# Side-chain swaps in a minibinder against phosphate propanoyltransferase

The binder covers a two-part surface on its target, a phosphate propanoyltransferase from Brachyspira. One part is the N-terminal helix, where a stripe of isoleucines runs between polar and charged residues. The other is a neighbouring patch of strands and loops that presents tyrosines, aliphatic side chains and exposed backbone.

Target sequence: MNEQSLLINNISDSIKYEINKRKIIKVEISARHVHLSQKDLETLFGVDYSLTPKRELSQPGQYLSGERVKLVGPKSEMRNVAILGPTRKNTQVELSLSDARALGVKDITINESGYLQGAGSIVIVGEKGRIEAKNSVIIAKRHIHLRTKDAEEWNIENGQIVKVKVYGIRSLIFDEVVARVNDQFMPAMHIDFDEANACGLLSQGYGEIIL

Starting binder, 77 residues: SEDPTFVLILKAAIGKKHYEELRKIFQDAVKKGNKDIDSIVKMQMKYILKNGIKVTTEFLILLYFHWEKELEKILAQ

The predicted pose of the binder on its target:
Amino acid sequence: MNEQSLLINNISDSIKYEINKRKIIKVEISARHVHLSQKDLETLFGVDYSLTPKRELSQPGQYLSGERVKLVGPKSEMRNVAILGPTRKNTQVELSLSDARALGVKDITINESGYLQGAGSIVIVGEKGRIEAKNSVIIAKRHIHLRTKDAEEWNIENGQIVKVKVYGIRSLIFDEVVARVNDQFMPAMHIDFDEANACGLLSQGYGEIIL
Amino acid sequence: SEDPTFVLILKAAIGKKHYEELRKIFQDAVKKGNKDIDSIVKMQMKYILKNGIKVTTEFLILLYFHWEKELEKILAQ
């Protein structure tokens, strides 16, 4: 093996080593969406209605449905809002801060998905009905999903707050990123459109976890 | 089509001319049936070294992820 070949091979191995050492994670942008309870789904779309899966999402068991709703707030409306499936115990509306302000949502709450105490309210309109979704509107906390193996290797605990440098046209370091650890997860960071615009991320990207 | 974010970052670091040569290396390799991202990136790094292009470790990481993503798109079709 000549010196040039050794150099090229060593650089490639160094890149893979640095990827692992730097704790690189995929970054996904989460658009505004809703999760519906079965009860609310039926009020909006009809008795015994089931969501129509259109596309699987990166996290196992989640999908984008073919159905859409309108959100009606005190200041404005937003049409064609996505519904993610499967149904959940409680209806949740996940917005960016910009969306919530444009709609005029009262009691803006930043929380993890599934934590709705103190959450704002909004009207949801479906094909066959409407509901007032009380205590349902959150701005999702930015977070990373890790499998147990990855978290152990990187010495990250479930619920730990980390920083992530997101690479974009205007790269920045996000503080207050919540780590979620579960063997069922696919590793990824999730941010909303406001956060993506701040770092100039135009689509899916990458970030470096900083402890 | 290529991810516009990474195209802009890579072009800013090495210039349009060198970026286009890296893209050509990728395209030629894929056209010949190469499905090995490590092999493709090694060819691109050989070009970088041959042309005296100074790059950071961060750039090399982003280079790798950019072309891995582009290859995955092609192979998924």

The binder's third helix lies against the target helix, its first helix meets the loops, and its fourth spans both parts. All structures and outcomes here are computed, not measured. Each mutant is built on and compared with the reference, meaning the best design so far, which is initially the starting binder.

## 1. K69E

Lys69, in the binder's fourth helix, hydrogen-bonds to the backbone of target Gln204. Swapping in glutamate is predicted to leave an about equally good binder. Glu69 also hydrogen-bonds to Gln204, which suggests that a long polar side chain of either charge can serve here. The reference keeps lysine.

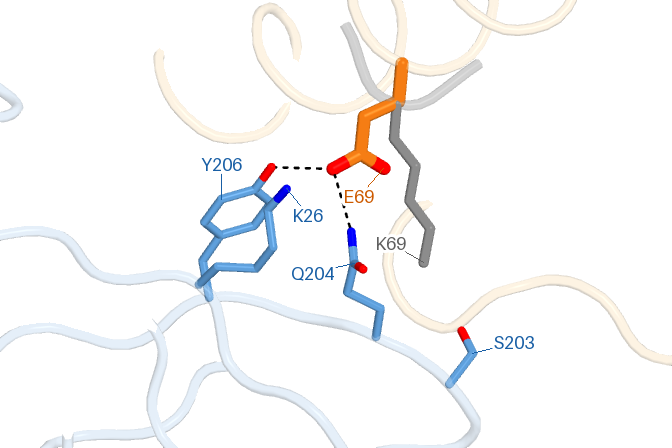
K69E near target Lys26, Ser203, Gln204 and Tyr206, with the old side chain gray, the new one orange and target residues blue. Only one of the repeated predictions is pictured each time, with dashes for its possible hydrogen bonds; a bond that most other predictions lack is treated as absent in the text.

## 2. I61V

Ile61, also in the binder's fourth helix, rests against target Ile19 and Arg22. Against the target, I61V makes for an essentially unchanged binder in the prediction. Valine keeps Ile19 but no longer reaches Arg22, so that contact seems dispensable. Isoleucine stays.

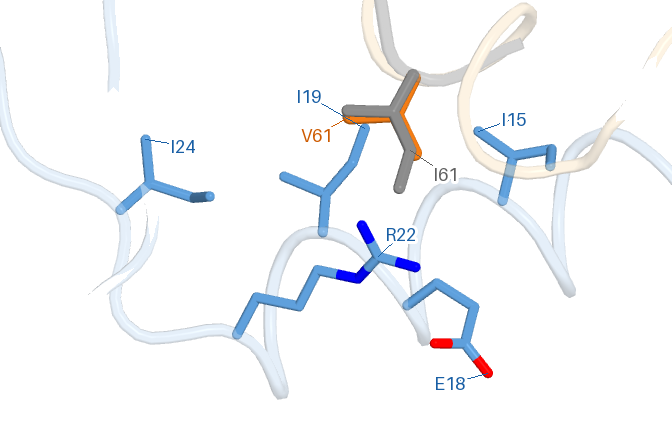
I61V among target Ile15, Glu18, Ile19, Arg22 and Ile24.

## 3. K50D

Lys50, in the binder's third helix, has no lasting contact with the target. Predicted affinity following K50D turns out much higher, and this mutant becomes the reference.

Asp50 hydrogen-bonds to target Gln4, near the start of the target helix. Further along, binder Met45 gains contact with target Ser12, and binder Asp38 settles against target Lys16. The short carboxylate may anchor one end of the helix pair and help seat the rest.

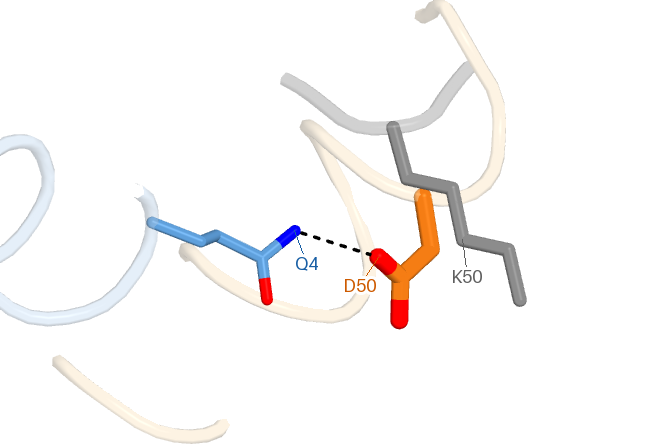
K50D beside target Gln4.

## 4. D3N

Asp3, in the binder's opening loop, hydrogen-bonds to target Ser203. Given D3N, the mutant is expected to roughly equal the reference in binding. Asparagine keeps that bond and adds one to the backbone of target Gln204, while binder Lys69 loses its bond to the same backbone. Gain and loss may cancel, and the swap is not carried forward.

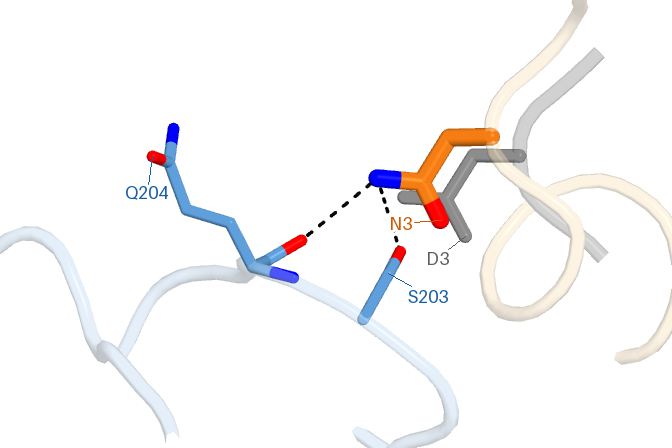
D3N beside target Ser203 and Gln204.

## 5. K69T

Binder Lys69 still reaches the backbone of target Gln204 in the reference. Introduce K69T and the result is a steep decline in predicted binding, so lysine stays.

Thr69 hydrogen-bonds to target Tyr206 instead, and binder Met45 loses contact with target Ile8. These shifts hardly explain so large a drop. Threonine is short and branched near the backbone, and may suit this helical site less well than lysine or glutamate.

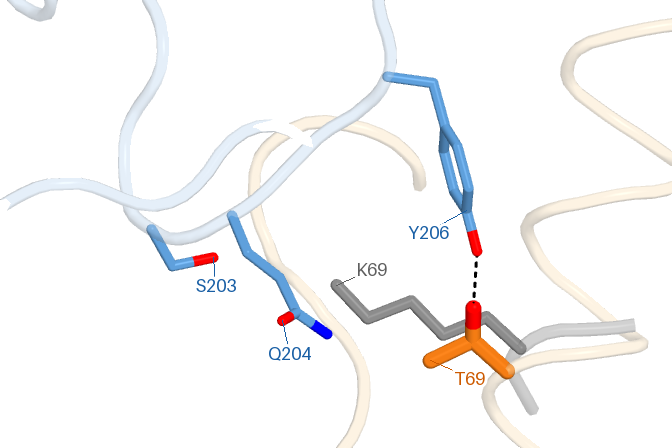
K69T with target Ser203, Gln204 and Tyr206.

## 6. L62D

Leu62, in the binder's fourth helix, lies against target Tyr167. For L62D, the model expects binding to fall. Asp62 finds no stable partner, and binder Phe65 also loses Tyr167. A carboxylate is costly to remove from water and probably makes a poor cover for the aromatic ring. Leucine is retained.

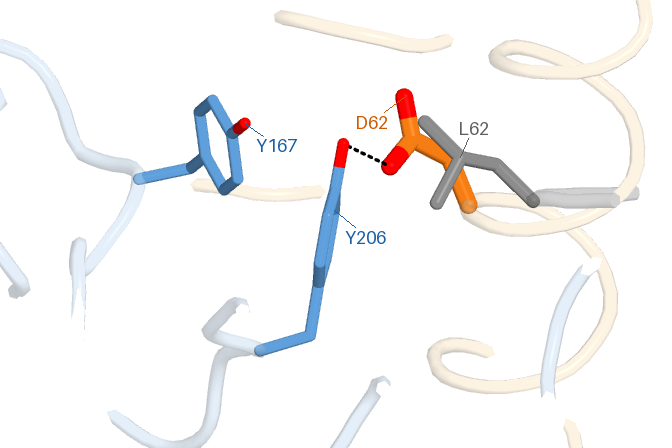
L62D near target Tyr167 and Tyr206.

## 7. D3E

This swap lengthens binder Asp3, the hydrogen-bond partner of target Ser203, by one methylene. Swapping in glutamate is predicted to leave a far weaker binder, and the reference stands.

The mutant cannot be placed reliably on the target, so its contacts are unknown. Since asparagine is tolerated, length probably matters more than charge in this loop.

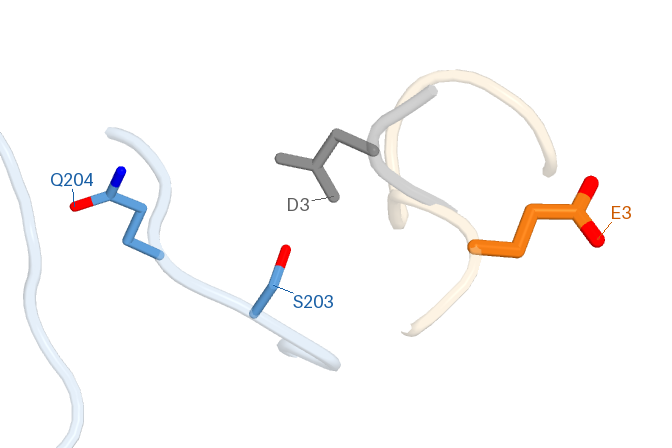
D3E, overlaid on the reference pose, with target Ser203 and Gln204.

## 8. M45I

Met45, in the binder's third helix, touches target Ile8, Ile11 and Ser12. Against the target, M45I makes for a better predicted binder, which becomes the reference.

Ile45 touches the same residues, while binder Leu49 shifts from target Ile8 to Ile11. With its partners unchanged, the gain may come from a less flexible side chain of similar size fitting the isoleucine stripe more snugly.

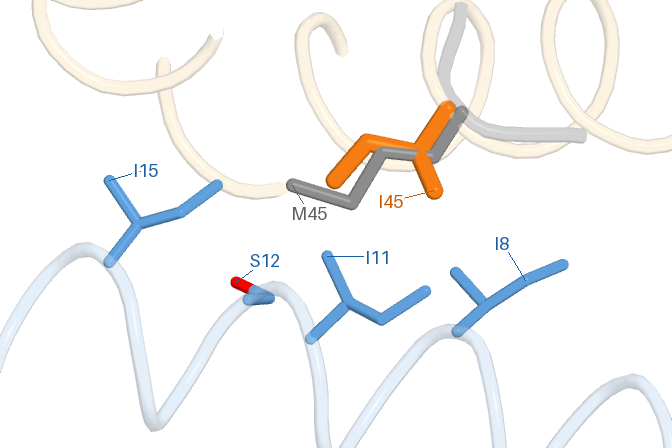
M45I against target Ile8, Ile11, Ser12 and Ile15.

## 9. D3N, F6L and K69E

Binder Asp3 hydrogen-bonds to target Ser203, binder Phe6 in the first helix leans on target Tyr206, and binder Lys69 bonds to the backbone of target Gln204. Computed affinity following the three swaps turns out higher, and all three enter the reference.

Asn3 bonds to both Ser203 and the Gln204 backbone. Leu6 stays on Tyr206, which Glu69 now lies against and hydrogen-bonds to. Elsewhere, binder Glu58 gains a salt bridge to target Arg22.

D3N and K69E are each about neutral alone on earlier references, and F6L is never tested alone, so no single swap earns the credit. They may cooperate, with Asn3 taking Gln204 while Glu69 turns to the tyrosine.

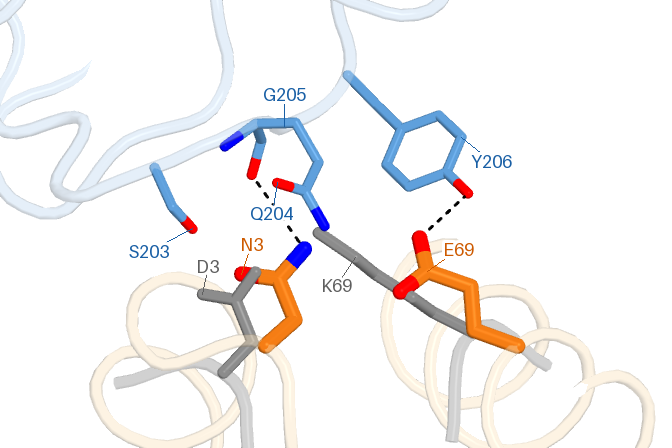
K69E and D3N around target Ser203, Gln204, Gly205 and Tyr206.

## 10. T5V, L8Y and I45F

In the binder's first helix, Thr5 touches target Leu201 and hydrogen-bonds to the backbone of Leu202 and Ser203. Binder Leu8 meets target Ile169 and Leu202, and binder Ile45 covers target Ile8, Ile11 and Ser12. Given these swaps, the mutant is expected to bind about as well as the reference, which is kept.

Val5 gives up the hydrogen bonds and nestles against target Gly168, Leu201 and Leu202. Tyr8 keeps only Ile169, and Phe45 exchanges Ser12 for target Leu7. New nonpolar contact may offset the lost bonds, but the individual effects cannot be separated.

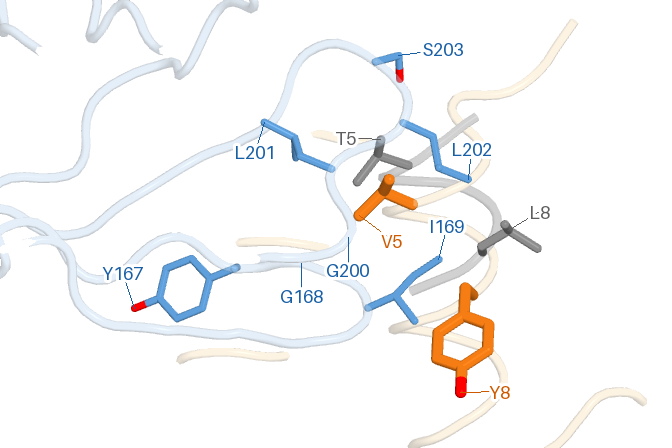
T5V and L8Y beside target Tyr167 to Ile169 and Gly200 to Ser203.

## 11. L60F

Leu60, in the binder's fourth helix, contacts target Ile15. Introduce L60F and there is no clear shift in modelled binding. The ring reaches target Ile11 as well as Ile15, so there is room for it, but leucine apparently covers enough already. The reference is unchanged.

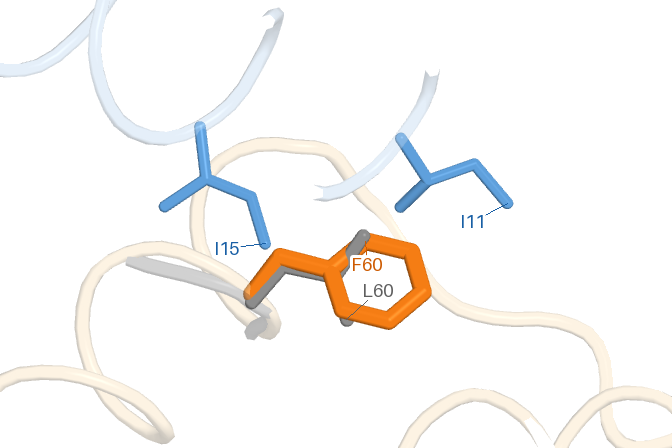
L60F with target Ile11 and Ile15.

## 12. F65W

Binder Phe65 reaches from the fourth helix to target Ile19, Ile24 and Tyr206. For F65W, the model expects binding to hold. Tryptophan keeps those partners and adds target Tyr167, but binder Leu6 loses Tyr206 and other first-helix contacts shift. The larger ring may gain about as much as it displaces. Phenylalanine stays.

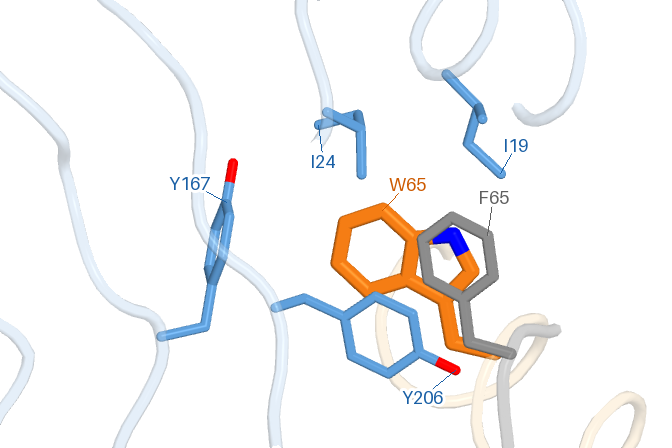
F65W among target Ile19, Ile24, Tyr167 and Tyr206.

## 13. I45V

Binder Ile45 sits on target Ile8, Ile11 and Ser12. Swapping in valine is expected to leave a weaker binder, so isoleucine remains. Val45 holds both target isoleucines but falls short of Ser12. Valine shares isoleucine's branching, which suggests that this site needs reach as well as rigidity.

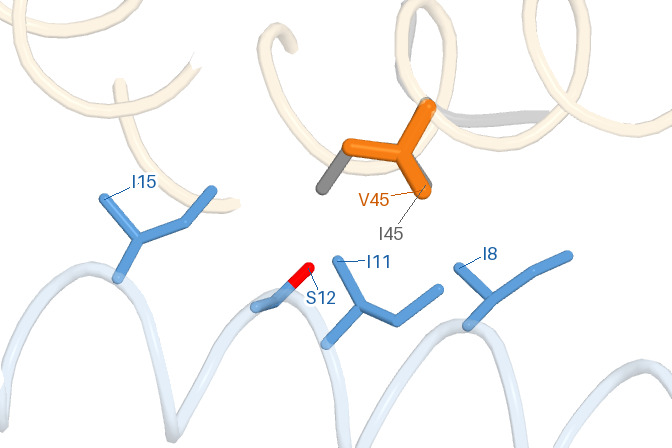
I45V against target Ile8, Ile11, Ser12 and Ile15.

## 14. D38Y

Asp38, in the binder's third helix, lies against target Lys16 and forms a salt bridge with it. In the prediction, D38Y makes for a much worse binder and is set aside.

Tyr38 still touches the lysine but cannot pair with its charge, and the salt bridge from binder Glu58 to target Arg22 also disappears. Charge pairing is probably the main contribution of this position.

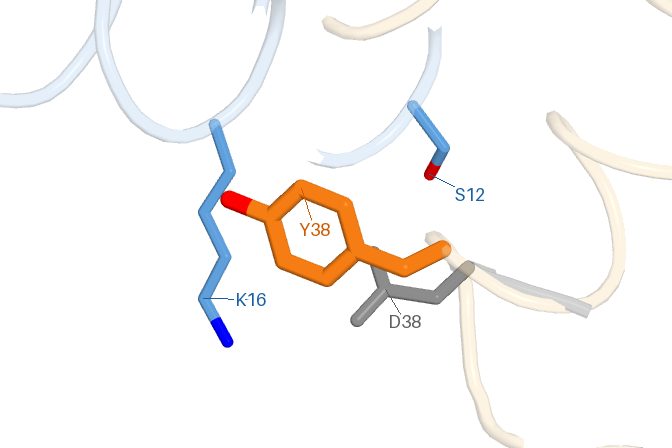
D38Y near target Ser12 and Lys16.

## 15. L62F

In the current reference, binder Leu62 touches target Tyr167 and Tyr206. Predicted affinity following L62F turns out lower, and leucine is kept.

Phe62 touches both tyrosines too, but binder Ile9 loses target Ile169. The bulkier ring may nudge the first helix away from that loop. Together with L62D, this suggests that the site selects for shape as well as nonpolar character.

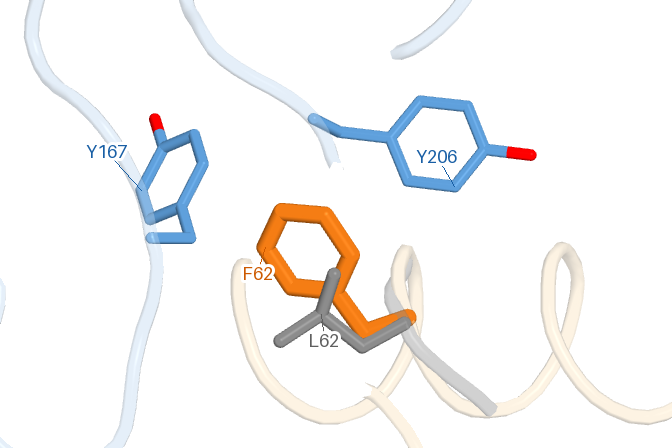
L62F beside target Tyr167 and Tyr206.

## The final design

The best design in the series is mutant 9, which carries D3N, F6L, M45I, K50D and K69E. It is predicted to bind far better than the start, and its interface is modelled with confidence.

Final sequence: SENPTLVLILKAAIGKKHYEELRKIFQDAVKKGNKDIDSIVKMQIKYILDNGIKVTTEFLILLYFHWEEELEKILAQ

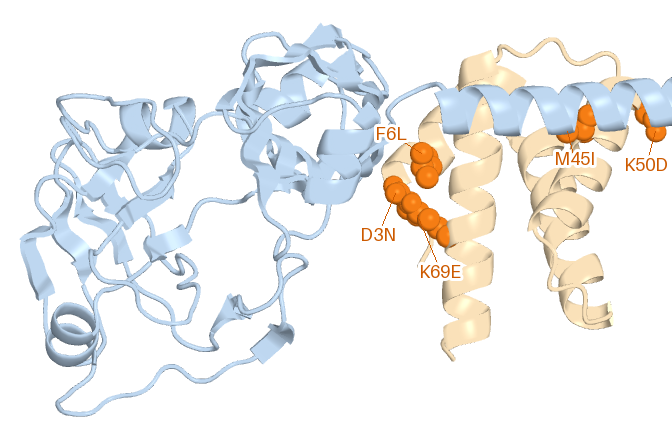
The whole final complex, with the target pale blue, the binder pale orange and side chains that differ from the start as orange spheres.

## What this target wants from a binder

Along the target helix, the predictions favor a nonpolar centre flanked by acids. Binder Asp50 meets target Gln4 and binder Asp38 pairs with target Lys16, and both positions have large effects. Between them, isoleucine at binder position 45 does better than methionine or valine.

On the strands and loops, the predictions favor leucine at binder position 62, against target Tyr167 and Tyr206. They also favor a short hydrogen-bonding side chain at binder position 3 and a long polar one at 69, with Asn3, Leu6 and Glu69 the best combination tried. Binder positions 60, 61 and 65 cover target isoleucines and tolerate the modest nonpolar size changes tested, with no gain from added bulk.

The predictions argue against glutamate at binder position 3, tyrosine at 38, valine at 45, lysine at 50, aspartate or phenylalanine at 62, and threonine at 69.